Designing a minibinder for a helix-turn-helix regulator

The surface the binder covers is mostly helical, with loops at its edges. One side runs from target Y7 through P11, I12, F15 and I16, flanked by polar E13 and N14. The other includes target I87, L91 and I96, bordered by D49, Q83, T84 and D94. The target is a helix-turn-helix transcriptional regulator from the Bacteroidota/Chlorobiota group, possibly just one domain of it.

Target sequence: MATDTIYPTGPIENFIHQVTALQQFRKKHERRFEELTEREKEILSLIADGMNNPSIADDLDISRATVQNHRARVRDKLNINSQTGYIKYALAYDLIEF

The starting binder has 84 residues, with three helices and a long acidic stretch.

Starting sequence: SEEKEMIVMKLALYAEAMEVLFNLDDEDDDDDDDDDDDDDDDDGEDIRARTRAIKFAYAGMKQLMEEYPDYIDEIIEEVLREQS

Co-folded model of the target and the binder:
Amino acid sequence: MATDTIYPTGPIENFIHQVTALQQFRKKHERRFEELTEREKEILSLIADGMNNPSIADDLDISRATVQNHRARVRDKLNINSQTGYIKYALAYDLIEF
Amino acid sequence: SEEKEMIVMKLALYAEAMEVLFNLDDEDDDDDDDDDDDDDDDDGEDIRARTRAIKFAYAGMKQLMEEYPDYIDEIIEEVLREQS
């Protein structure tokens, strides 16, 4: 009937797919995420905010070399190497700071 | 209802923003270990701006889902029925 086409379905289908994909991503990657230490979760949150290594080091009051080591461990544990991947983890596991 | 239509329009705006922003960069970062604090690279600002936009759109979607759960459920069911 007419109700089948009332809304612009494309963007709403995209909404549903985005939410569903994040929920599935969370469920699929929960074991990898739980392997992160609390410090590594902090690093992930800051990476997802787009912070560079010097900024992260200042924020956490640690050396840049230590930040690099934490980033490497996060990448190895989560098996990702992209900003989009870091953002997906941060969204899926509620690491978002506003 | 008018409230439901408002919610649909906001969801559409937020979801479109997220899709566009995520799809702009499916490629890996070429430079993941670069420590260039002397380099105020314009790529860094673009990444931060995009990240803020994604987070803002996601927060907006979450708020709508929390504030209007019955309407969101109705909207999702209607769209899923259309897909089946």
């Amino acid at each position: 009937m007419a109700t089948d086409t009332i809304y612009p379905t494309g963007p709403i289908e995209n909404f549903i797919h985005q939410v569903t994909a994040l929920q599935q991503f969370r469920k699929k990657h929960e074991r990898r995420f739980e392997e992160l230490t609390e410090r590594e979760k902090e690093i992930l949150s800051l990476i997802a905010d787009g912070m560079n290594n010097p900024s992260i080091a200042d924020d956490l009051d640690i050396s840049r070399a230590t930040v690099q080591n934490h980033r490497a461990r996060v990448r190895d544990k989560l098996n990702i190497n992209s900003q989009t991947g870091y953002i997906k983890y941060a969204l899926a596991y509620d690491l978002i700071e506003f | 209802s008018e409230e439901k239509e408002m919610i649909v329009m906001k969801l559409a705006l937020y979801a479109e923003a997220m899709e566009v922003l995520f799809n702009l960069d499916d490629e890996d970062d070429d430079d993941d270990d670069d420590d260039d604090d002397d380099d105020d690279d314009d790529d860094g600002e673009d990444i931060r701006a995009r990240t803020r936009a994604i987070k803002f759109a996601y927060a907006g979607m979450k708020q709508l889902m929390e504030e209007y759960p019955d309407y969101i459920d109705e909207i999702i069911e209607e769209v899923l029925r259309e897909q089946s």

All structures here are models, and all binding effects are predicted from them rather than measured. Each variant is built on the current lead and compared with it. Swaps always refer to the binder.

1. The first variant combines L11E, E19D, D29N and D37T, and is computed to be unfavorable. In the start, binder L11 lies against target F15 and binder E19 hydrogen-bonds to target N14, while the other two positions make no lasting contact. The variant has no reliable bound model. A charge beside the phenylalanine and a shorter reach toward the asparagine are plausible costs, but the swaps cannot be separated. The start remains the current lead.

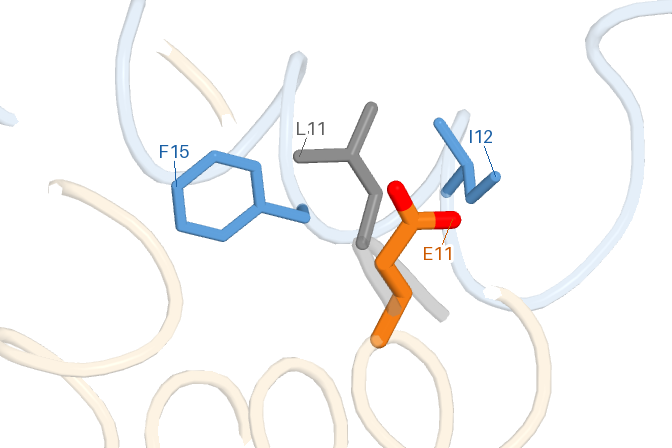
Binder swap L11E near target I12 and F15, with the old side chain gray, the new one orange and target residues blue. Each close-up shows one of several predicted models, with close polar atoms joined by dashes; only those that persist from model to model count as bonds in the text.

2. A15S with A59L is predicted to stabilize the complex. Serine in helix 1 keeps alanine's packing on target N14 and F15, and the backbone hydrogen bond now involves target Q18 instead of N14. Leucine in helix 2 offers more nonpolar surface to target F98, and binder M18 picks up target L91. Either swap could be responsible, and both enter the current lead.

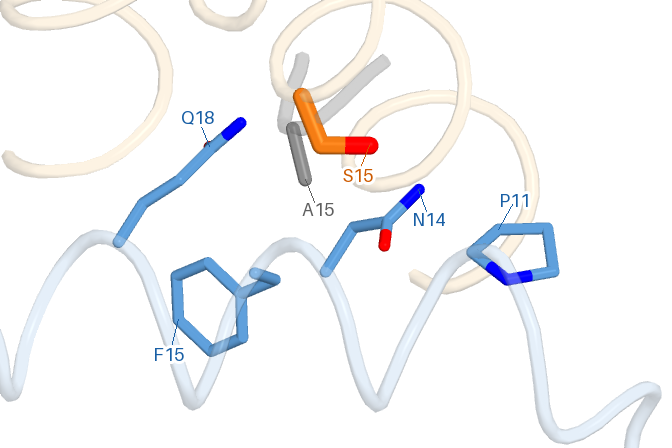
Binder swap A15S among target P11, N14, F15 and Q18.

3. The calculation disfavors V8L with Q83H. Leucine 8 keeps valine's contact with target I12 but trades Y7 for P8, and histidine retains glutamine's hydrogen bond to target E13. Binder L11, S15 and M18 each lose a packing contact, suggesting that the larger leucine may nudge helix 1 out of place.

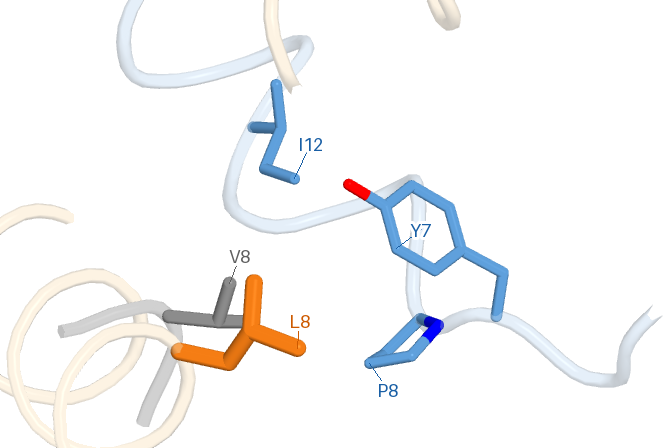
Binder swap V8L beside target Y7, P8 and I12.

4. Together, V8A, M18A, F22I and E82Q are predicted to destabilize the complex. Binder F22 spreads over target Q18, A21, L22 and K88, whereas isoleucine only grazes target T84. Alanine 18 gives up target L91, alanine 8 keeps Y7 but loses I12, and position 82 stays peripheral. The binder also shifts on the target. Shrinking three nonpolar side chains at once probably removes too much packing.

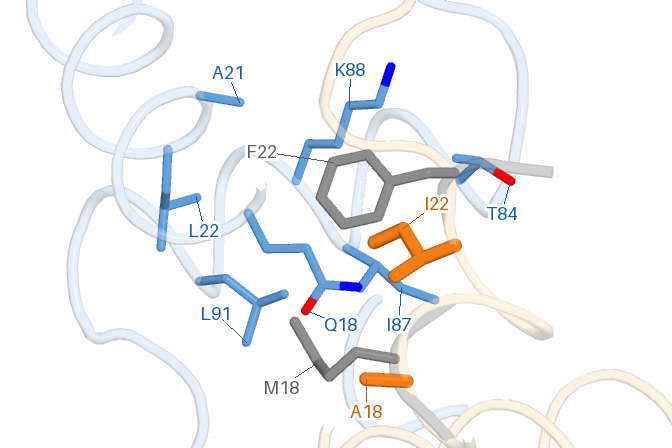
Binder swaps F22I and M18A, with target Q18, A21, L22, T84, K88 and L91.

5. A12L with S15K is computed to be strongly unfavorable. In the current lead, binder A12 sits against target P11, and binder S15 against target N14 and F15. No dependable pose emerges for the variant. Small residues let helices approach closely, so crowding is a likely explanation, though either swap could cause it.

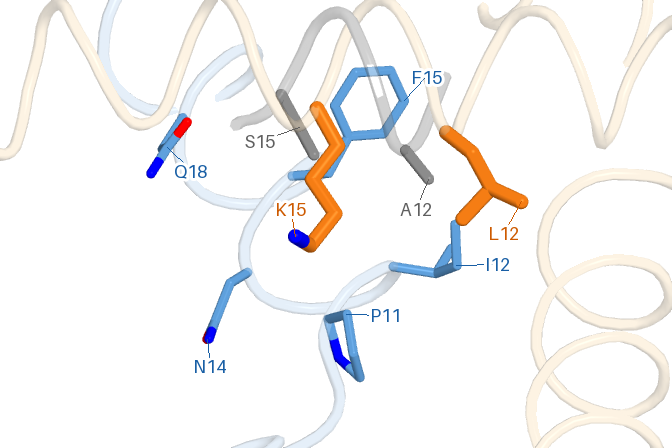
Binder swaps S15K and A12L facing target P11, I12, N14, F15 and Q18.

6. The pair D26N and T51H is disfavored by the calculation. Position 26 only brushes target T84, before and after. Binder T51 touches target D49 and I87; histidine keeps I87 but exchanges D49 for Q83. The ring may fit this polar edge less well than a small hydroxyl side chain, although the contacts give no clear cause.

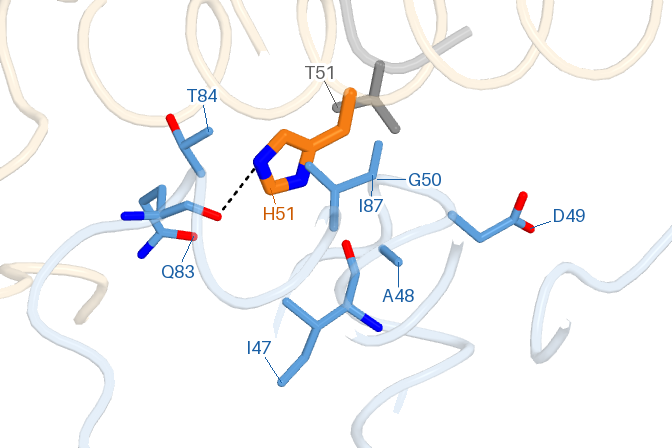
Binder swap T51H near target D49, Q83 and I87.

7. V8K, M18F, I75D and L80Q are predicted to destabilize the complex severely. Binder V8 and I75 both cover target Y7 and I12, binder L80 covers target I16, and binder M18 meets target L91. The variant cannot be placed with confidence. Putting two charges and an amide against a largely nonpolar patch probably costs hydration without restoring packing, and the effect of M18F is hidden among the others.

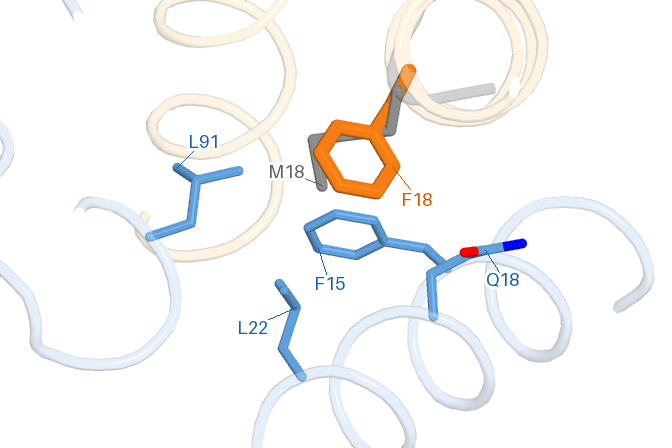
Binder swap M18F with target F15, Q18, L22 and L91.

8. Y58Q with V79M is heavily disfavored by the calculation. Binder Y58 rests on target L22 and L91 and hydrogen-bonds to the L91 backbone, while binder V79 fits against target I12 and I16. No trustworthy model shows what replaces these contacts. Glutamine lacks the ring's broad nonpolar face, and methionine may be too long for valine's place.

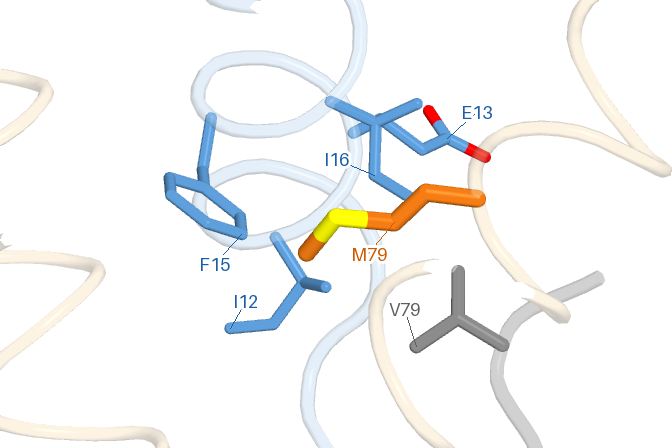
Binder swap V79M, overlaid on the earlier design's pose, beside target I12, E13, F15 and I16.

9. The combination of V8A, D25L, T51S and Y58F is computed to be favorable. Leucine 25 packs against target Q83 and T84, where aspartate had no stable partner. Serine 51 keeps target D49, loses I87 and hydrogen-bonds to Q83. Phenylalanine 58 gives up tyrosine's hydrogen bond but holds target L22 and L91 and adds I96, so the hydroxyl seems dispensable. Alanine 8 retains only target Y7, and binder S15 gains hydrogen bonds to target N14. All four swaps join the current lead, with no way to apportion credit. V8A also appears in variant 4, a reminder that a group's outcome says little about one member.

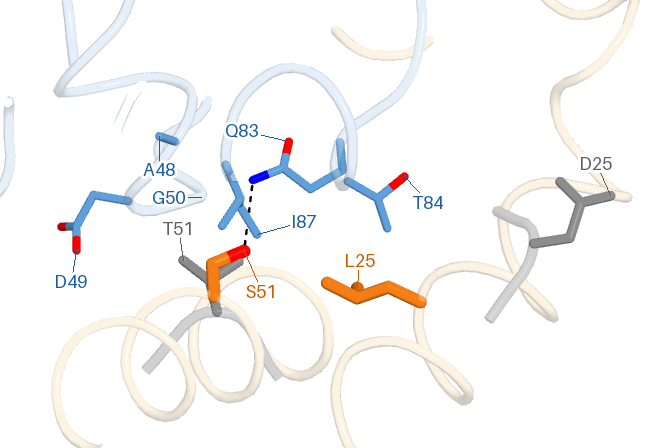
Binder swaps T51S and D25L near target D49, Q83, T84 and I87.

10. For D26H with M61V, the calculation predicts marked destabilization. Binder D26 now hydrogen-bonds to target T84, which histidine scarcely reaches. Valine 61 still touches target F15, as methionine does, but binder S15 loses its hydrogen bonds to target N14 and the P11 backbone. A few packing contacts appear elsewhere, apparently too little to offset the lost polar ones.

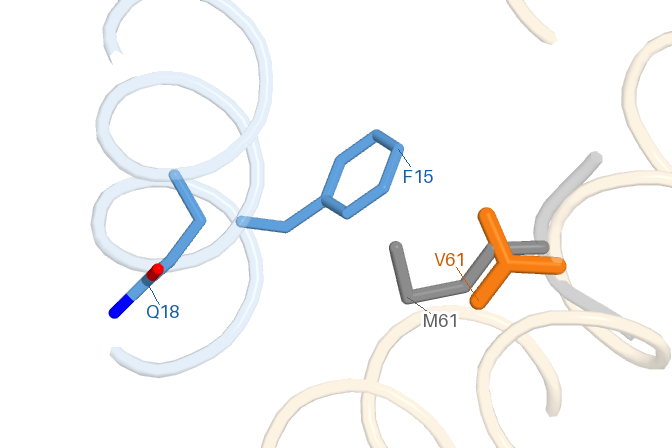
Binder swap M61V beside target F15 and Q18.

11. E16Q, E19D, F58L and I75R together are computed to be very unfavorable. In the current lead these positions meet, respectively, target P11, N14, the L22/L91/I96 cluster, and Y7 with I12. The variant yields no credible pose. Leucine may underfill the space of the ring, and arginine brings a charge to a nonpolar patch. E19D is now part of two disfavored variants, but is never tested alone.

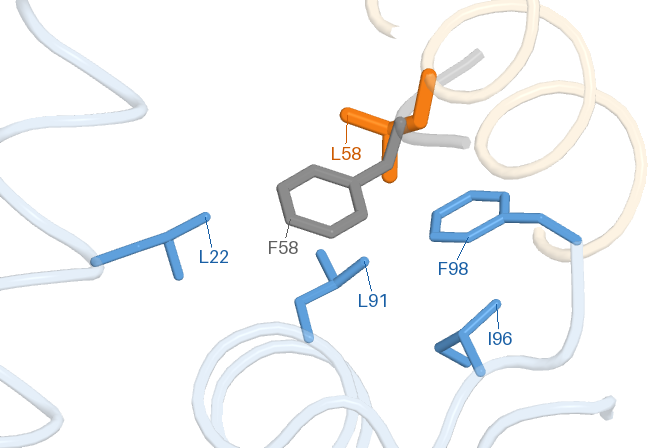
Binder swap F58L with target L22, L91, I96 and F98.

12. The set A12S, D26G, M61T and E82I is strongly disfavored by the calculation. Binder A12 packs on target P8 and P11, D26 bonds to target T84, M61 covers target F15, and E82 skims target T9. The variant's placement is uncertain, so any reason is tentative. Glycine removes a bonding side chain and tends to loosen helices, while serine and threonine add polarity against nonpolar rings.

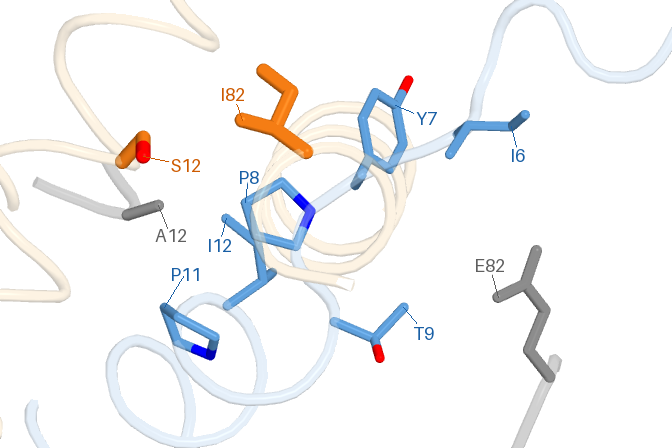
Binder swaps A12S and E82I, overlaid on the earlier design's pose, near target Y7, P8, T9 and P11.

13. E82Q with Q83L, at the end of helix 3, is predicted to stabilize the complex. Glutamine 82 lightly touches target T5 and Y7 as well as T9. Leucine 83 gives up the hydrogen bond to target E13 but still packs on it. Binder V79 gains target Y7, and binder L59 loses target F98. An exposed hydrogen bond competes with water and may be worth little, though the contacts do not clearly explain the gain. Both swaps pass into the current lead.

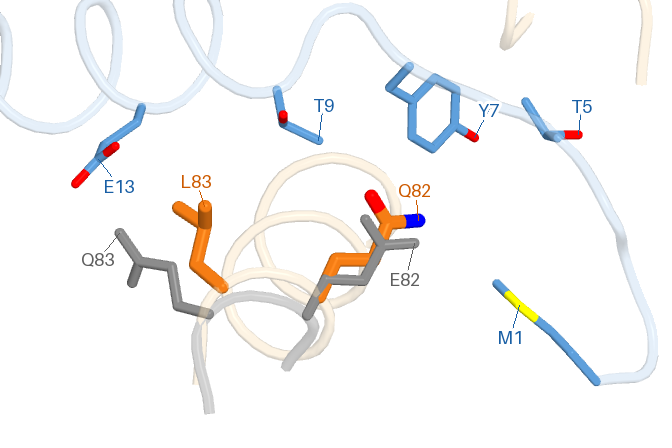
Binder swaps E82Q and Q83L with target T5, Y7, T9 and E13.

14. The calculation finds E78K with Q82H unfavorable. Binder E78 both packs on and hydrogen-bonds to target Y7, and lysine keeps only the packing. Histidine 82 loses glutamine's light contacts, and binder S15 drops its bonds to target Q18 and the F15 backbone. Unlike glutamate, lysine cannot accept a hydrogen bond from a tyrosine hydroxyl, which may explain part of the loss.

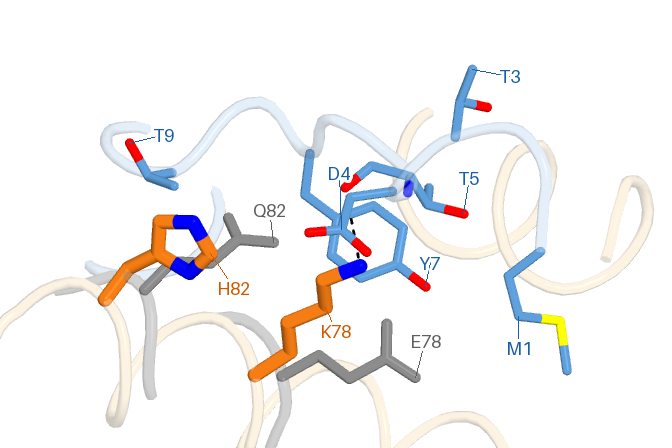
Binder swaps E78K and Q82H near target T5, Y7 and T9.

15. F58R with Q82L is predicted to be highly destabilizing. Binder F58 nestles among target L22, L91 and I96, whereas binder Q82 is at the fringe. No convincing bound arrangement is found. A charge in that hydrophobic cluster is the likelier problem, and every variant lacking an aromatic ring at 58 fares much worse, though each has other swaps too.

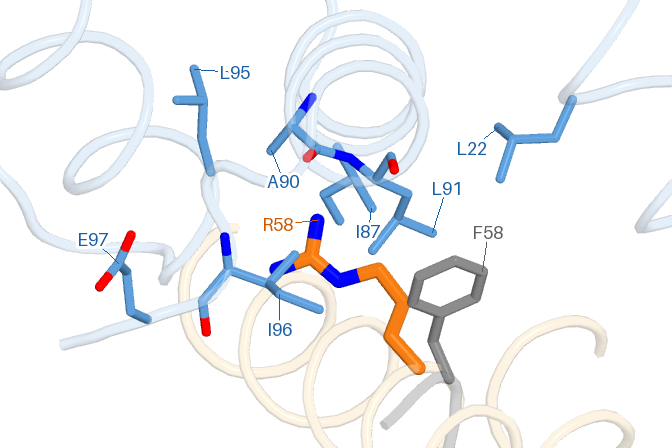
Binder swap F58R, overlaid on the earlier design's pose, among target L22, I87, L91 and I96.

16. S15M with R81E is computed to be unfavorable. Binder S15 makes side-chain and backbone hydrogen bonds involving target P11, N14, F15 and Q18. Methionine packs on the last three but makes none of the bonds. Position 81 has no persistent contact in either form, which points toward position 15, although reversing a charge can act at a distance. Taken with variant 5, this suggests a site suited to a small residue.

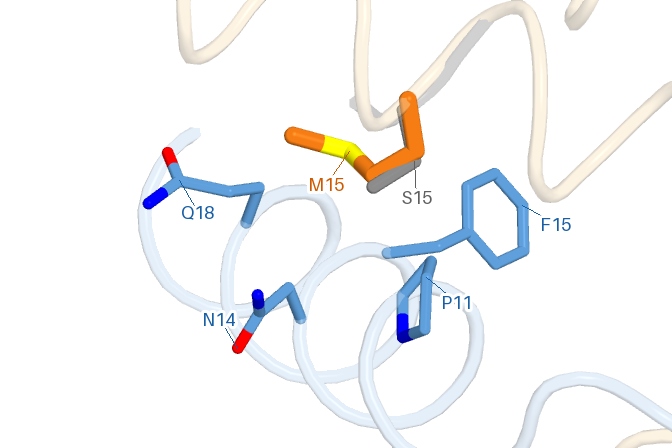
Binder swap S15M among target P11, N14, F15 and Q18.

17. D37N with L83F is predicted to destabilize the complex. Binder D37, in the acidic loop, packs on and hydrogen-bonds to target Q68, while asparagine holds no contact. Phenylalanine 83 still meets target E13, but binder V79 loses target Y7 and T9. The lost loop contact or a displacement of helix 3 by the ring could each account for the result.

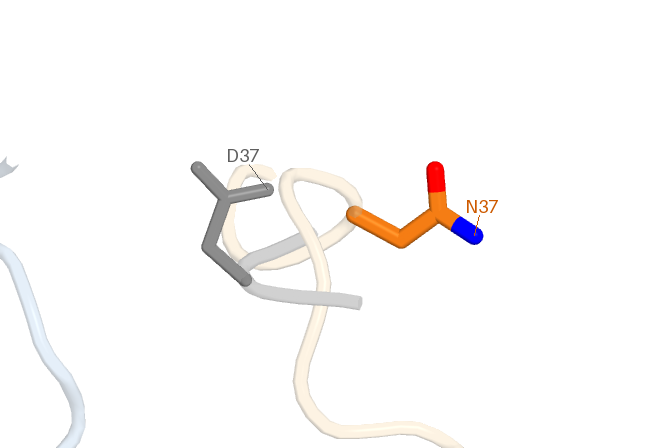
Binder swap D37N, with the old binder overlaid on the new pose and no target residue near enough to draw.

The best design overall is variant 13, carrying V8A, A15S, D25L, T51S, Y58F, A59L, E82Q and Q83L. Its interface is modelled with confidence, and it is predicted to bind far better than the start.

Final sequence: SEEKEMIAMKLALYSEAMEVLFNLLDEDDDDDDDDDDDDDDDDGEDIRARSRAIKFAFLGMKQLMEEYPDYIDEIIEEVLRQLS

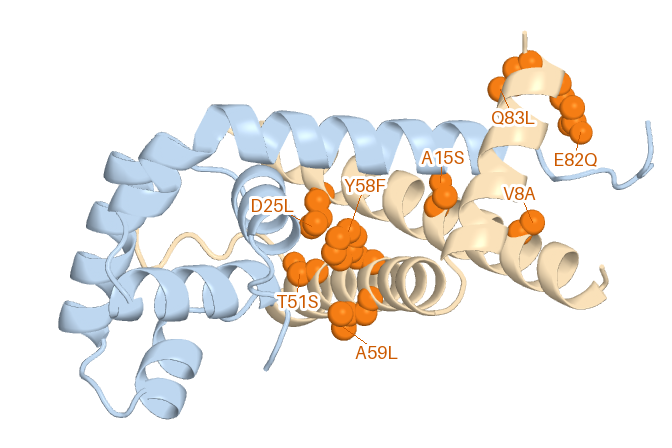
The final complex, with the target pale blue, the binder pale orange and side chains that differ from the start as orange spheres.

What the predictions favor on this target is two well-covered hydrophobic patches with a polar rim, bearing in mind that no swap is tested alone. Target F15, I12 and I16 call for nonpolar side chains, supplied by binder L11, M61, I76, V79 and L80. The patch around target L22, I87, L91 and I96 suits aromatic rings at binder 22 and 58, with L25 extending the cover to target Q83 and T84.

Where helix 1 passes close to the target, the models prefer small residues: alanine at binder 8 and 12, and serine at 15 for its hydrogen bonds to target N14 and Q18. Serine also suits binder 51, and the best design has glutamine and leucine at 82 and 83. Around the rim it keeps binder E19, D26, D37 and E78 bonded to target N14, T84, Q68 and Y7, plus salt bridges from binder K55, K62 and D35 to target D49, D94 and R75. The predictions argue against placing charges on the hydrophobic patches, adding bulk at binder 8, 12 or 15, removing the rings at 22 or 58, and replacing those hydrogen-bonded acidic residues.